# Antibody Fv variants against the HTH-type transcriptional repressor NsrR

Target, NsrR from Eubacteriales: MLITKEADYAIRIMRSLKDKEKHTVKDICQAEEVPESFAYKIIGKLQRAGYIIVERGVAGGCRLAVELKALTLYDVVTAVDEEPMITPCMSQSCSRNTGGDACRVHAELRKVQKVLVDALKSTTLYDLF

Starting Fv, numbered sequentially along each chain: VH: QVQLVQSGAEVKKPGASVKVSCKAFGYISLFFAMHWVRQAPGQGLEWVGWIGPKYGNTNYAQKFQGRVTMTRDTSISTAYMELSRLRSDDTAVYYCARNNHLNLHKMIWGQGTMVTVSS VL: DIQMTQSPSSVSASVGDRVTIACRASESISNELNWYQQRPGKAPQLLIYAASNLASGVPSRFSGSGSGTDFTLTINSLQPEDFATYYCQQDSSYTSTFGGGTKLEIK

Predicted complex (target, then binder):
Amino acid sequence: MLITKEADYAIRIMRSLKDKEKHTVKDICQAEEVPESFAYKIIGKLQRAGYIIVERGVAGGCRLAVELKALTLYDVVTAVDEEPMITPCMSQSCSRNTGGDACRVHAELRKVQKVLVDALKSTTLYDLF
Amino acid sequence: QVQLVQSGAEVKKPGASVKVSCKAFGYISLFFAMHWVRQAPGQGLEWVGWIGPKYGNTNYAQKFQGRVTMTRDTSISTAYMELSRLRSDDTAVYYCARNNHLNLHKMIWGQGTMVTVSS
Amino acid sequence: DIQMTQSPSSVSASVGDRVTIACRASESISNELNWYQQRPGKAPQLLIYAASNLASGVPSRFSGSGSGTDFTLTINSLQPEDFATYYCQQDSSYTSTFGGGTKLEIK
Repeated sequence: MLITKEADYAIRIMRSLKDKEKHTVKDICQAEEVPESFAYKIIGKLQRAGYIIVERGVAGGCRLAVELKALTLYDVVTAVDEEPMITPCMSQSCSRNTGGDACRVHAELRKVQKVLVDALKSTTLYDLF
Repeated sequence: QVQLVQSGAEVKKPGASVKVSCKAFGYISLFFAMHWVRQAPGQGLEWVGWIGPKYGNTNYAQKFQGRVTMTRDTSISTAYMELSRLRSDDTAVYYCARNNHLNLHKMIWGQGTMVTVSS
Repeated sequence: DIQMTQSPSSVSASVGDRVTIACRASESISNELNWYQQRPGKAPQLLIYAASNLASGVPSRFSGSGSGTDFTLTINSLQPEDFATYYCQQDSSYTSTFGGGTKLEIK
């Protein structure tokens, strides 16, 4: 699956912050129908990527640390998941990349992979929200 | 904190080009657009465009389309604005500006770069 | 690009007066309208964001209102430090535009 459940939840969490205000994890989860157990893990990944600021304590919560016009769908997906790949061969050294029919198939799949990645990079979160 | 430091004043002749730089210090992020805004002497603020640093994507005001090119060098946290085919009415102070990551409603401004176009 | 029409271009007023400045967008920008104050020789400073929210440290005599295409900045009980130029700015799309400015002068 090109877009995992974690990536979907990450996008929803980012959407809940589009007003640039601070929101509690509980409010985010209620508004976006994200299970709290998933939310904390994903928020940690988004914070590590530098996309949100997380404040702890009684007045704690999450808020954006980036501009949505500058953040793409690709950036969010790769912050919480592995690089989206059409096949495992795209992520590994291919021992058959020496010519012939297998190398031509690999070359064509690289073109498709590039189209996928370029499409994800062309979609900003501002456009989605 | 973020601080934006711009290159020095320029004097140019009509028809020439000018390239202004803006270096960011402090909090550095690939996910903040760098805006360029100019102000001619005694005139109002005029938005020129912005560049996203990670992918180099740009948006220009229609008035400048075809004459402005914005670039960046992420390795030195520096944005550039180049304006070509200069005219006397391009004489202005050119500012770079960026949102404050601690308060996204606020902007942080560079000190401005005076560009004078005279024959 | 979204055109921002600001009126009046200048206002002459006295300390203690109430001043109202209007800004109109050529198409709806929801509430994504900011107000800036610029004193001579200084960079612009944010007064109001999202049409009606006071920026940190801005006195409560400033207020903003409006949505869609029509917006208003109001300064109640004008003070000597309020004599400056005021700009509206839209930030609702991939472009950004400023109004032409309103110069507030002491009478």

All structures and binding outcomes here were computationally predicted, not measured.

## Step 1: heavy-chain F31Y and F32Y

Heavy-chain Phe31 lay against target Tyr51, Val66, Leu71 and Asp75, with a backbone hydrogen bond to Glu67. Heavy-chain Phe32 covered target Ala65, Val66 and Glu67. For the binder carrying both tyrosines, predicted association was strongly disfavored relative to the start. No reliable pose emerged, so contacts could not explain the loss.

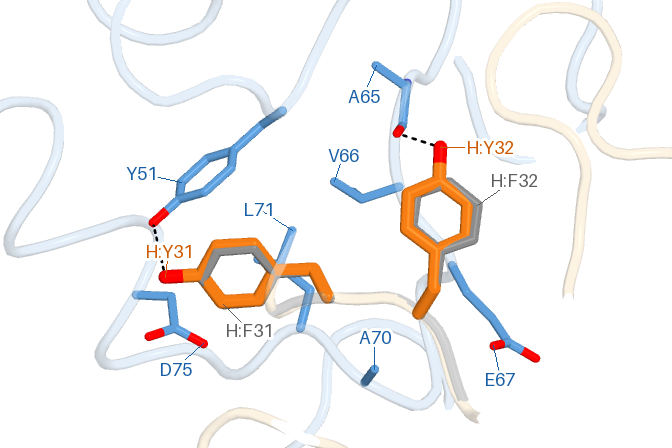
Heavy-chain F31Y and F32Y near target Tyr51, Val66 and Glu67, with old side chains gray, new ones orange and target residues blue. Dashes in these pictures mark polar contacts in a single prediction; the discussion ignores those that don't recur across predictions.

## Step 2: heavy-chain F31H and L102D

Heavy-chain Phe31 occupied the largely nonpolar patch around target Val66, while heavy-chain Leu102 grazed target Arg63. With histidine and aspartate installed, the Fv was predicted to be far inferior to the start. It could not be placed confidently, though histidine may have been too polar for that patch.

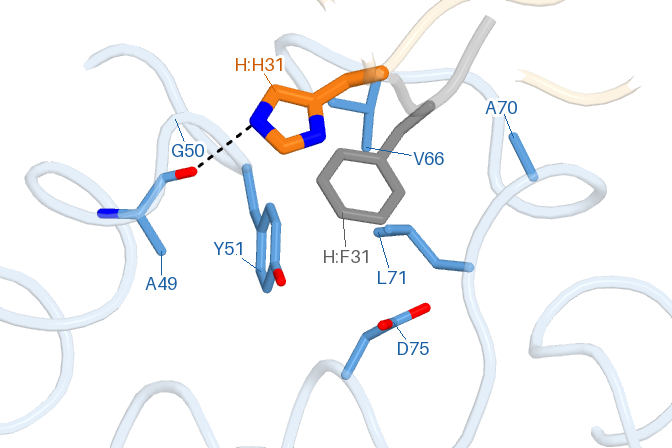
Heavy-chain F31H near target Tyr51, Val66 and Leu71.

## Step 3: heavy-chain L102D and light-chain S96Y

Heavy-chain Leu102 only brushed target Arg63, and light-chain Ser96 had no stable contact. In this variant, the modelled interaction was favored over the start, making it the best design so far.

Light-chain Tyr96 hydrogen-bonded to target Lys69, whose salt bridge with light-chain Asp91 gave way to a backbone hydrogen bond. Heavy-chain Asp102 still only brushed target Arg63. Tyrosine's longer reach plausibly helped, as might a negative charge near arginine.

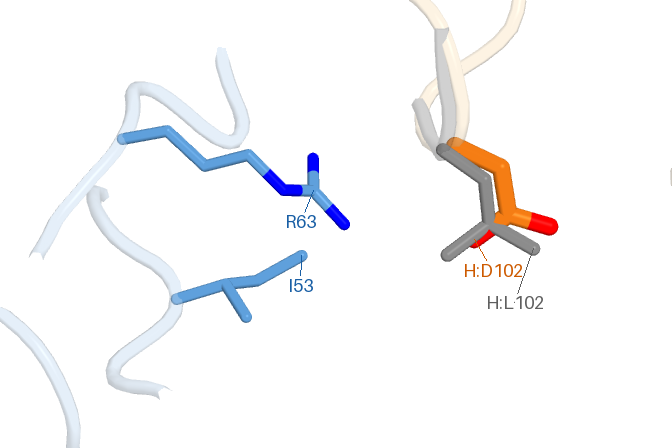
Heavy-chain L102D near target Ile53 and Arg63.

## Step 4: light-chain N53K and A55Q

Neither light-chain Asn53 nor Ala55 consistently touched the target. With lysine and glutamine there, computed association was on par with the best design so far, which was kept. The new residues made no lasting contact either, probably explaining the tie.

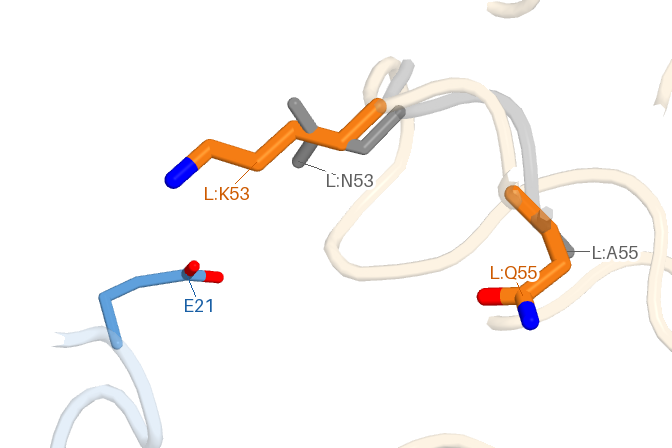
Light-chain N53K and A55Q, shown with target Glu21.

## Step 5: heavy-chain F31K and light-chain Y94W

Heavy-chain Phe31 sat on the nonpolar patch. Light-chain Tyr94 rested against target Lys69, Tyr126 and Asp127, hydrogen-bonding to Thr124 and Asp127. With both mutations installed, predicted binding was far inferior to the best design so far. No pose was trustworthy; a charge on the patch or the missing tyrosine hydroxyl could have been responsible.

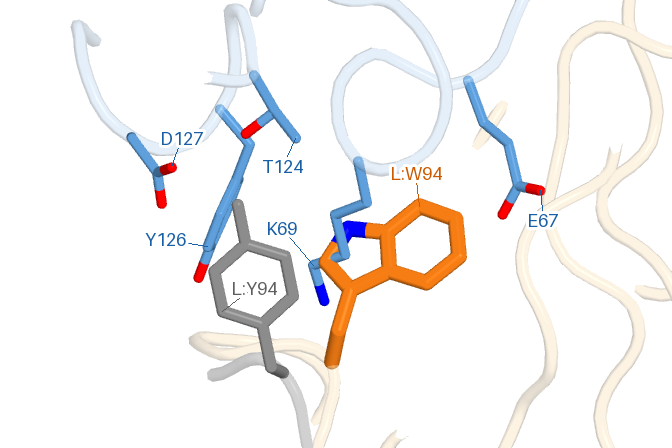
Light-chain Y94W, laid onto the earlier design's pose, near target Lys69, Thr124, Tyr126 and Asp127.

## Step 6: heavy-chain A33L and light-chain A55Q

Heavy-chain Ala33 made a backbone hydrogen bond to target Glu67; light-chain Ala55 had no steady partner. In this variant, the predicted interaction was strongly favored, and both mutations joined the best design so far.

Heavy-chain Leu33 kept that bond and added packing against target Lys69 and Ala70. Heavy-chain Trp50 lost its contact with target Lys69, and heavy-chain His101 and His105 lost hydrogen bonds to target Arg63 and Glu21, respectively. Light-chain Gln55 remained uninvolved, as in step 4, so leucine's larger nonpolar surface seemed the likelier cause, though it was never tested alone.

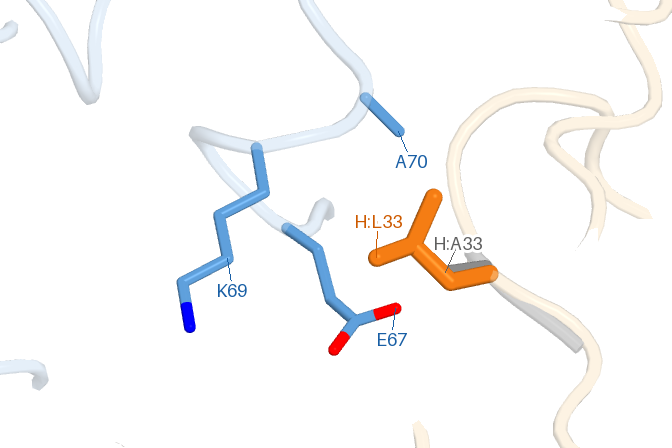
Heavy-chain A33L near target Glu67, Lys69 and Ala70.

## Step 7: light-chain S93Y and Y96I

Light-chain Ser93 made backbone hydrogen bonds to target Lys69 and Tyr126, while light-chain Tyr96 lay against that lysine and hydrogen-bonded to it. For the binder carrying both mutations, modelled association was strongly disfavored relative to the best design so far.

The pose shifted, neither new residue held the target, and heavy-chain Asn99 and His105 lost their packing. Isoleucine cannot replace tyrosine's hydrogen bond, and extra bulk at light-chain position 93 may have displaced the loop.

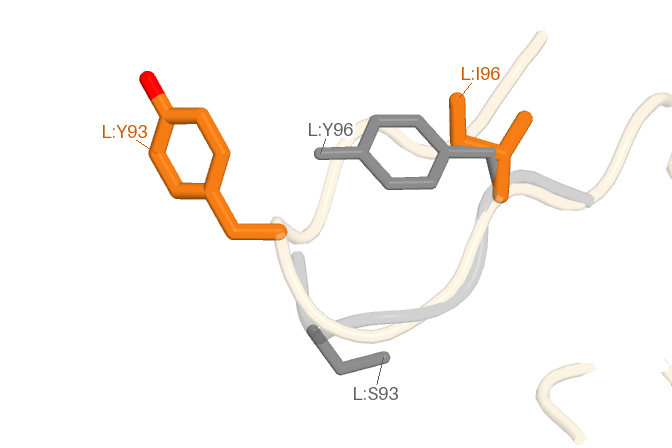
Light-chain S93Y and Y96I, with the old binder laid onto the new pose and no target residue near enough to draw.

## Step 8: heavy-chain D102W and light-chain S93A

Heavy-chain Asp102 skimmed target Arg63, and light-chain Ser93 bonded through its backbone to target Lys69 and Tyr126. With tryptophan and alanine installed, the Fv was predicted to be an equivalent binder, and neither mutation was kept.

Light-chain Ala93 preserved both bonds, suggesting the serine hydroxyl was dispensable. Heavy-chain Trp102 met target Ile53 and made a backbone hydrogen bond to Arg63, while light-chain Glu32 gained a hydrogen bond to target Tyr126. Why these additions brought no benefit was unclear.

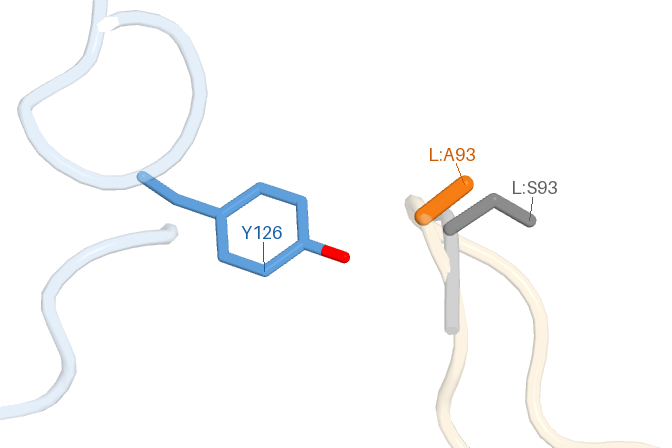
Light-chain S93A beside target Tyr126.

## Step 9: heavy-chain F31G and L33A

Heavy-chain Phe31 contacted target Tyr51, Val66, Ala70, Leu71 and Asp75; heavy-chain Leu33 covered target Lys69 and Ala70. In this variant, the computed interaction was strongly disfavored against the best design so far.

Both backbone bonds to target Glu67 survived, but packing vanished at both positions and between light-chain Tyr96 and target Lys69. Backbone bonding apparently could not compensate for the missing nonpolar bulk.

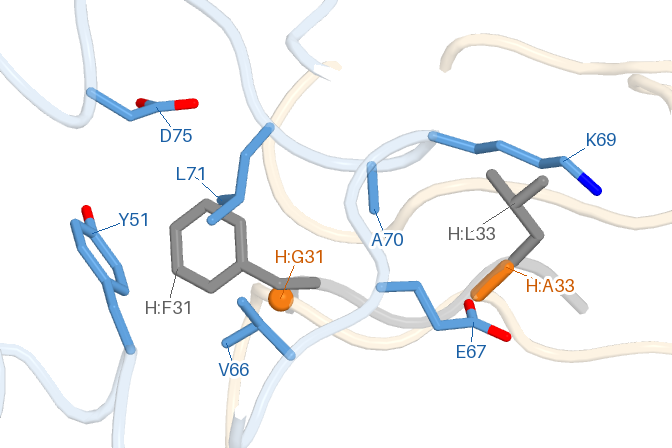
Heavy-chain F31G and L33A near target Tyr51, Val66, Glu67 and Lys69.

## Step 10: heavy-chain F31I and N99D

Heavy-chain Phe31 spanned the nonpolar patch, and heavy-chain Asn99 leaned on target Glu67. For the binder carrying isoleucine and aspartate, predicted association fell far below the best design so far.

In a shifted pose, heavy-chain Ile31 reached only target Tyr51 and Val66, and heavy-chain Asp99 scarcely met target Glu67. Heavy-chain Phe32 and Leu33 also lost contacts. A branched side chain may have fitted less well than a flat ring, and aspartate may have repelled the glutamate.

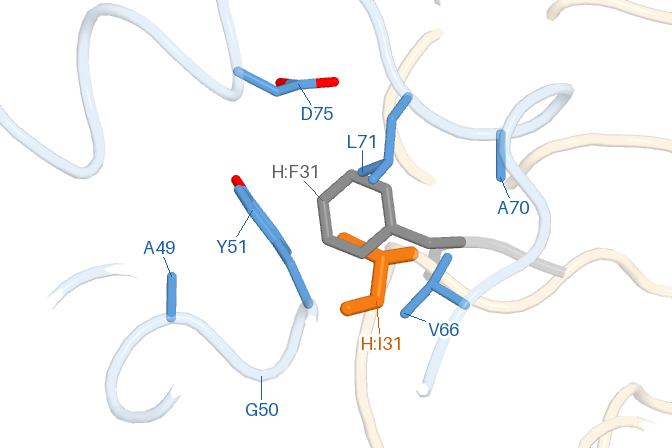
Heavy-chain F31I near target Tyr51, Val66 and Leu71.

## Step 11: heavy-chain L104A and H105Y

Heavy-chain Leu104 nestled against target Lys20, Leu64 and Val66, with heavy-chain His105 also on that lysine. With both mutations installed, the Fv was expected to bind far less well than the best design so far.

It adopted a different pose, with heavy-chain Ala104 on target Lys114 and heavy-chain Tyr105 on target Arg110, Lys111 and Lys114. Shortening the leucine perhaps removed an anchor, although the tyrosine could also have contributed.

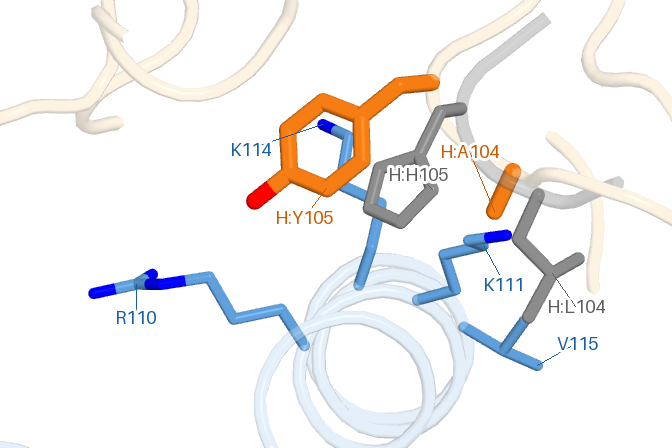
Heavy-chain L104A and H105Y near target Arg110, Lys111 and Lys114, with the old binder laid onto the new pose.

## Step 12: heavy-chain Y55E and light-chain Y96D

Heavy-chain Tyr55 touched target Thr72, Asp75 and Lys121, hydrogen-bonding to the aspartate; light-chain Tyr96 held target Lys69. In this variant, the modelled interaction was disfavored relative to the best design so far.

Heavy-chain Glu55 had no stable contact and light-chain Asp96 hardly reached target Lys69, although heavy-chain Leu33, Pro53 and His101 gained contacts. The acids probably lacked the rings' reach and surface, and target Asp75 may have repelled the glutamate.

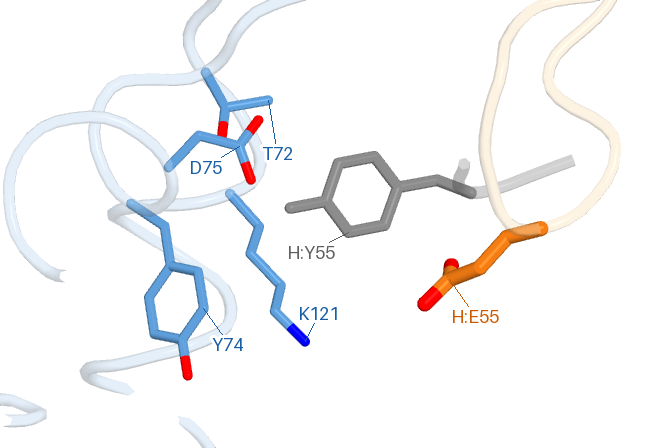
Heavy-chain Y55E near target Thr72, Asp75 and Lys121.

## Step 13: heavy-chain F32Q and light-chain Y94K

Heavy-chain Phe32 lay along target Ala65 to Glu67, and light-chain Tyr94 engaged target Lys69, Thr124, Tyr126 and Asp127. For the binder carrying both mutations, predicted association was disfavored relative to the best design so far.

Heavy-chain Gln32 hydrogen-bonded to the backbone of target Ala65. Light-chain Lys94 held target Tyr126 and formed a salt bridge with Asp127. Contacts around target Glu67 and Lys69 rearranged, costing heavy-chain Leu33 and light-chain Asp91 their backbone bonds. The new polar contacts seemingly did not repay the lost aromatic packing.

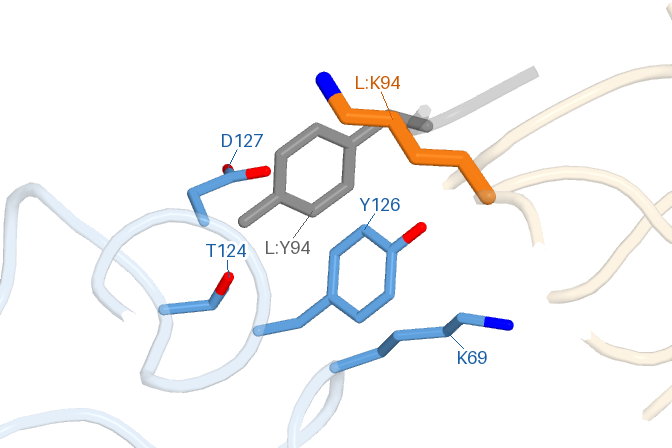
Light-chain Y94K near target Lys69, Tyr126 and Asp127.

## Step 14: heavy-chain F31R and F32S

Heavy-chain Phe31 and Phe32 together covered the surface around target Val66. With arginine and serine installed, computed binding was far inferior to the best design so far.

Heavy-chain Arg31 touched target Gly50 and Val66 and hydrogen-bonded to the Ala49 backbone. Heavy-chain Ser32 merely grazed target Ala65 and Val66. These polar residues probably left the patch poorly covered.

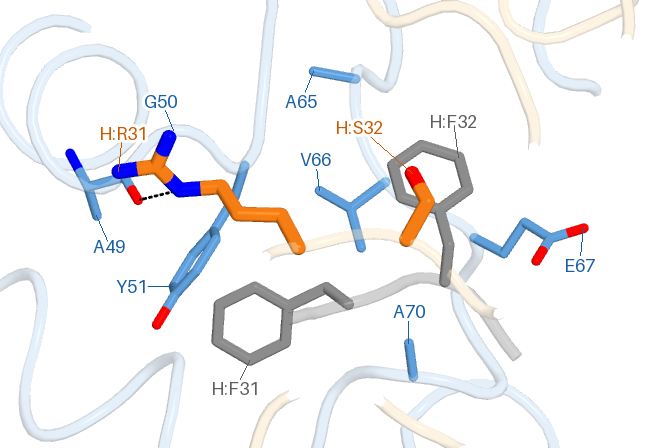
Heavy-chain F31R and F32S near target Ala49, Gly50, Ala65 and Val66.

## The final design and what NsrR wants

The best design overall came from step 6, carrying heavy-chain A33L and L102D with light-chain A55Q and S96Y. It was predicted to bind far better than the start, through a confidently modelled interface.

Final sequence: VH: QVQLVQSGAEVKKPGASVKVSCKAFGYISLFFLMHWVRQAPGQGLEWVGWIGPKYGNTNYAQKFQGRVTMTRDTSISTAYMELSRLRSDDTAVYYCARNNHDNLHKMIWGQGTMVTVSS VL: DIQMTQSPSSVSASVGDRVTIACRASESISNELNWYQQRPGKAPQLLIYAASNLQSGVPSRFSGSGSGTDFTLTINSLQPEDFATYYCQQDSSYTYTFGGGTKLEIK

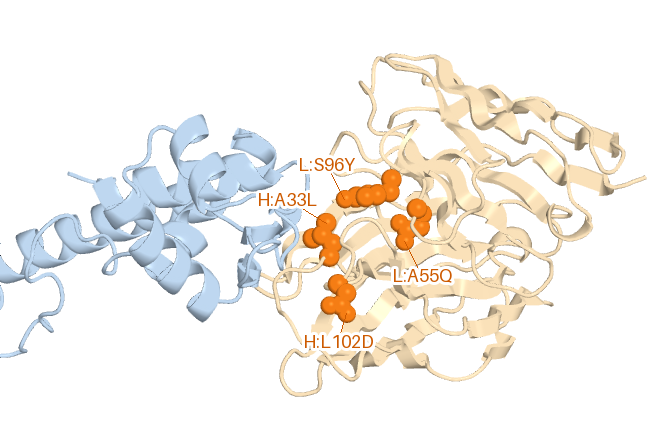
The final complex, with the target pale blue, the binder pale orange and side chains differing from the start as orange spheres.

The predictions favored nonpolar coverage around target Val66 and Ala70: phenylalanine at heavy-chain positions 31 and 32, and leucine at 33 and 104. They also favored tyrosines that both packed and hydrogen-bonded, at heavy-chain 55 for target Asp75, light-chain 94 for target Thr124 and Asp127, and light-chain 96 for target Lys69. Light-chain 93 accepted small residues, while heavy-chain 102 and light-chain 53 and 55 tolerated change.

Because mutations came in pairs, these preferences remained inferences. The predictions argued against replacing heavy-chain Phe31, placing acids beside target Glu67 or Asp75, and trading interface rings or leucines for small or charged side chains.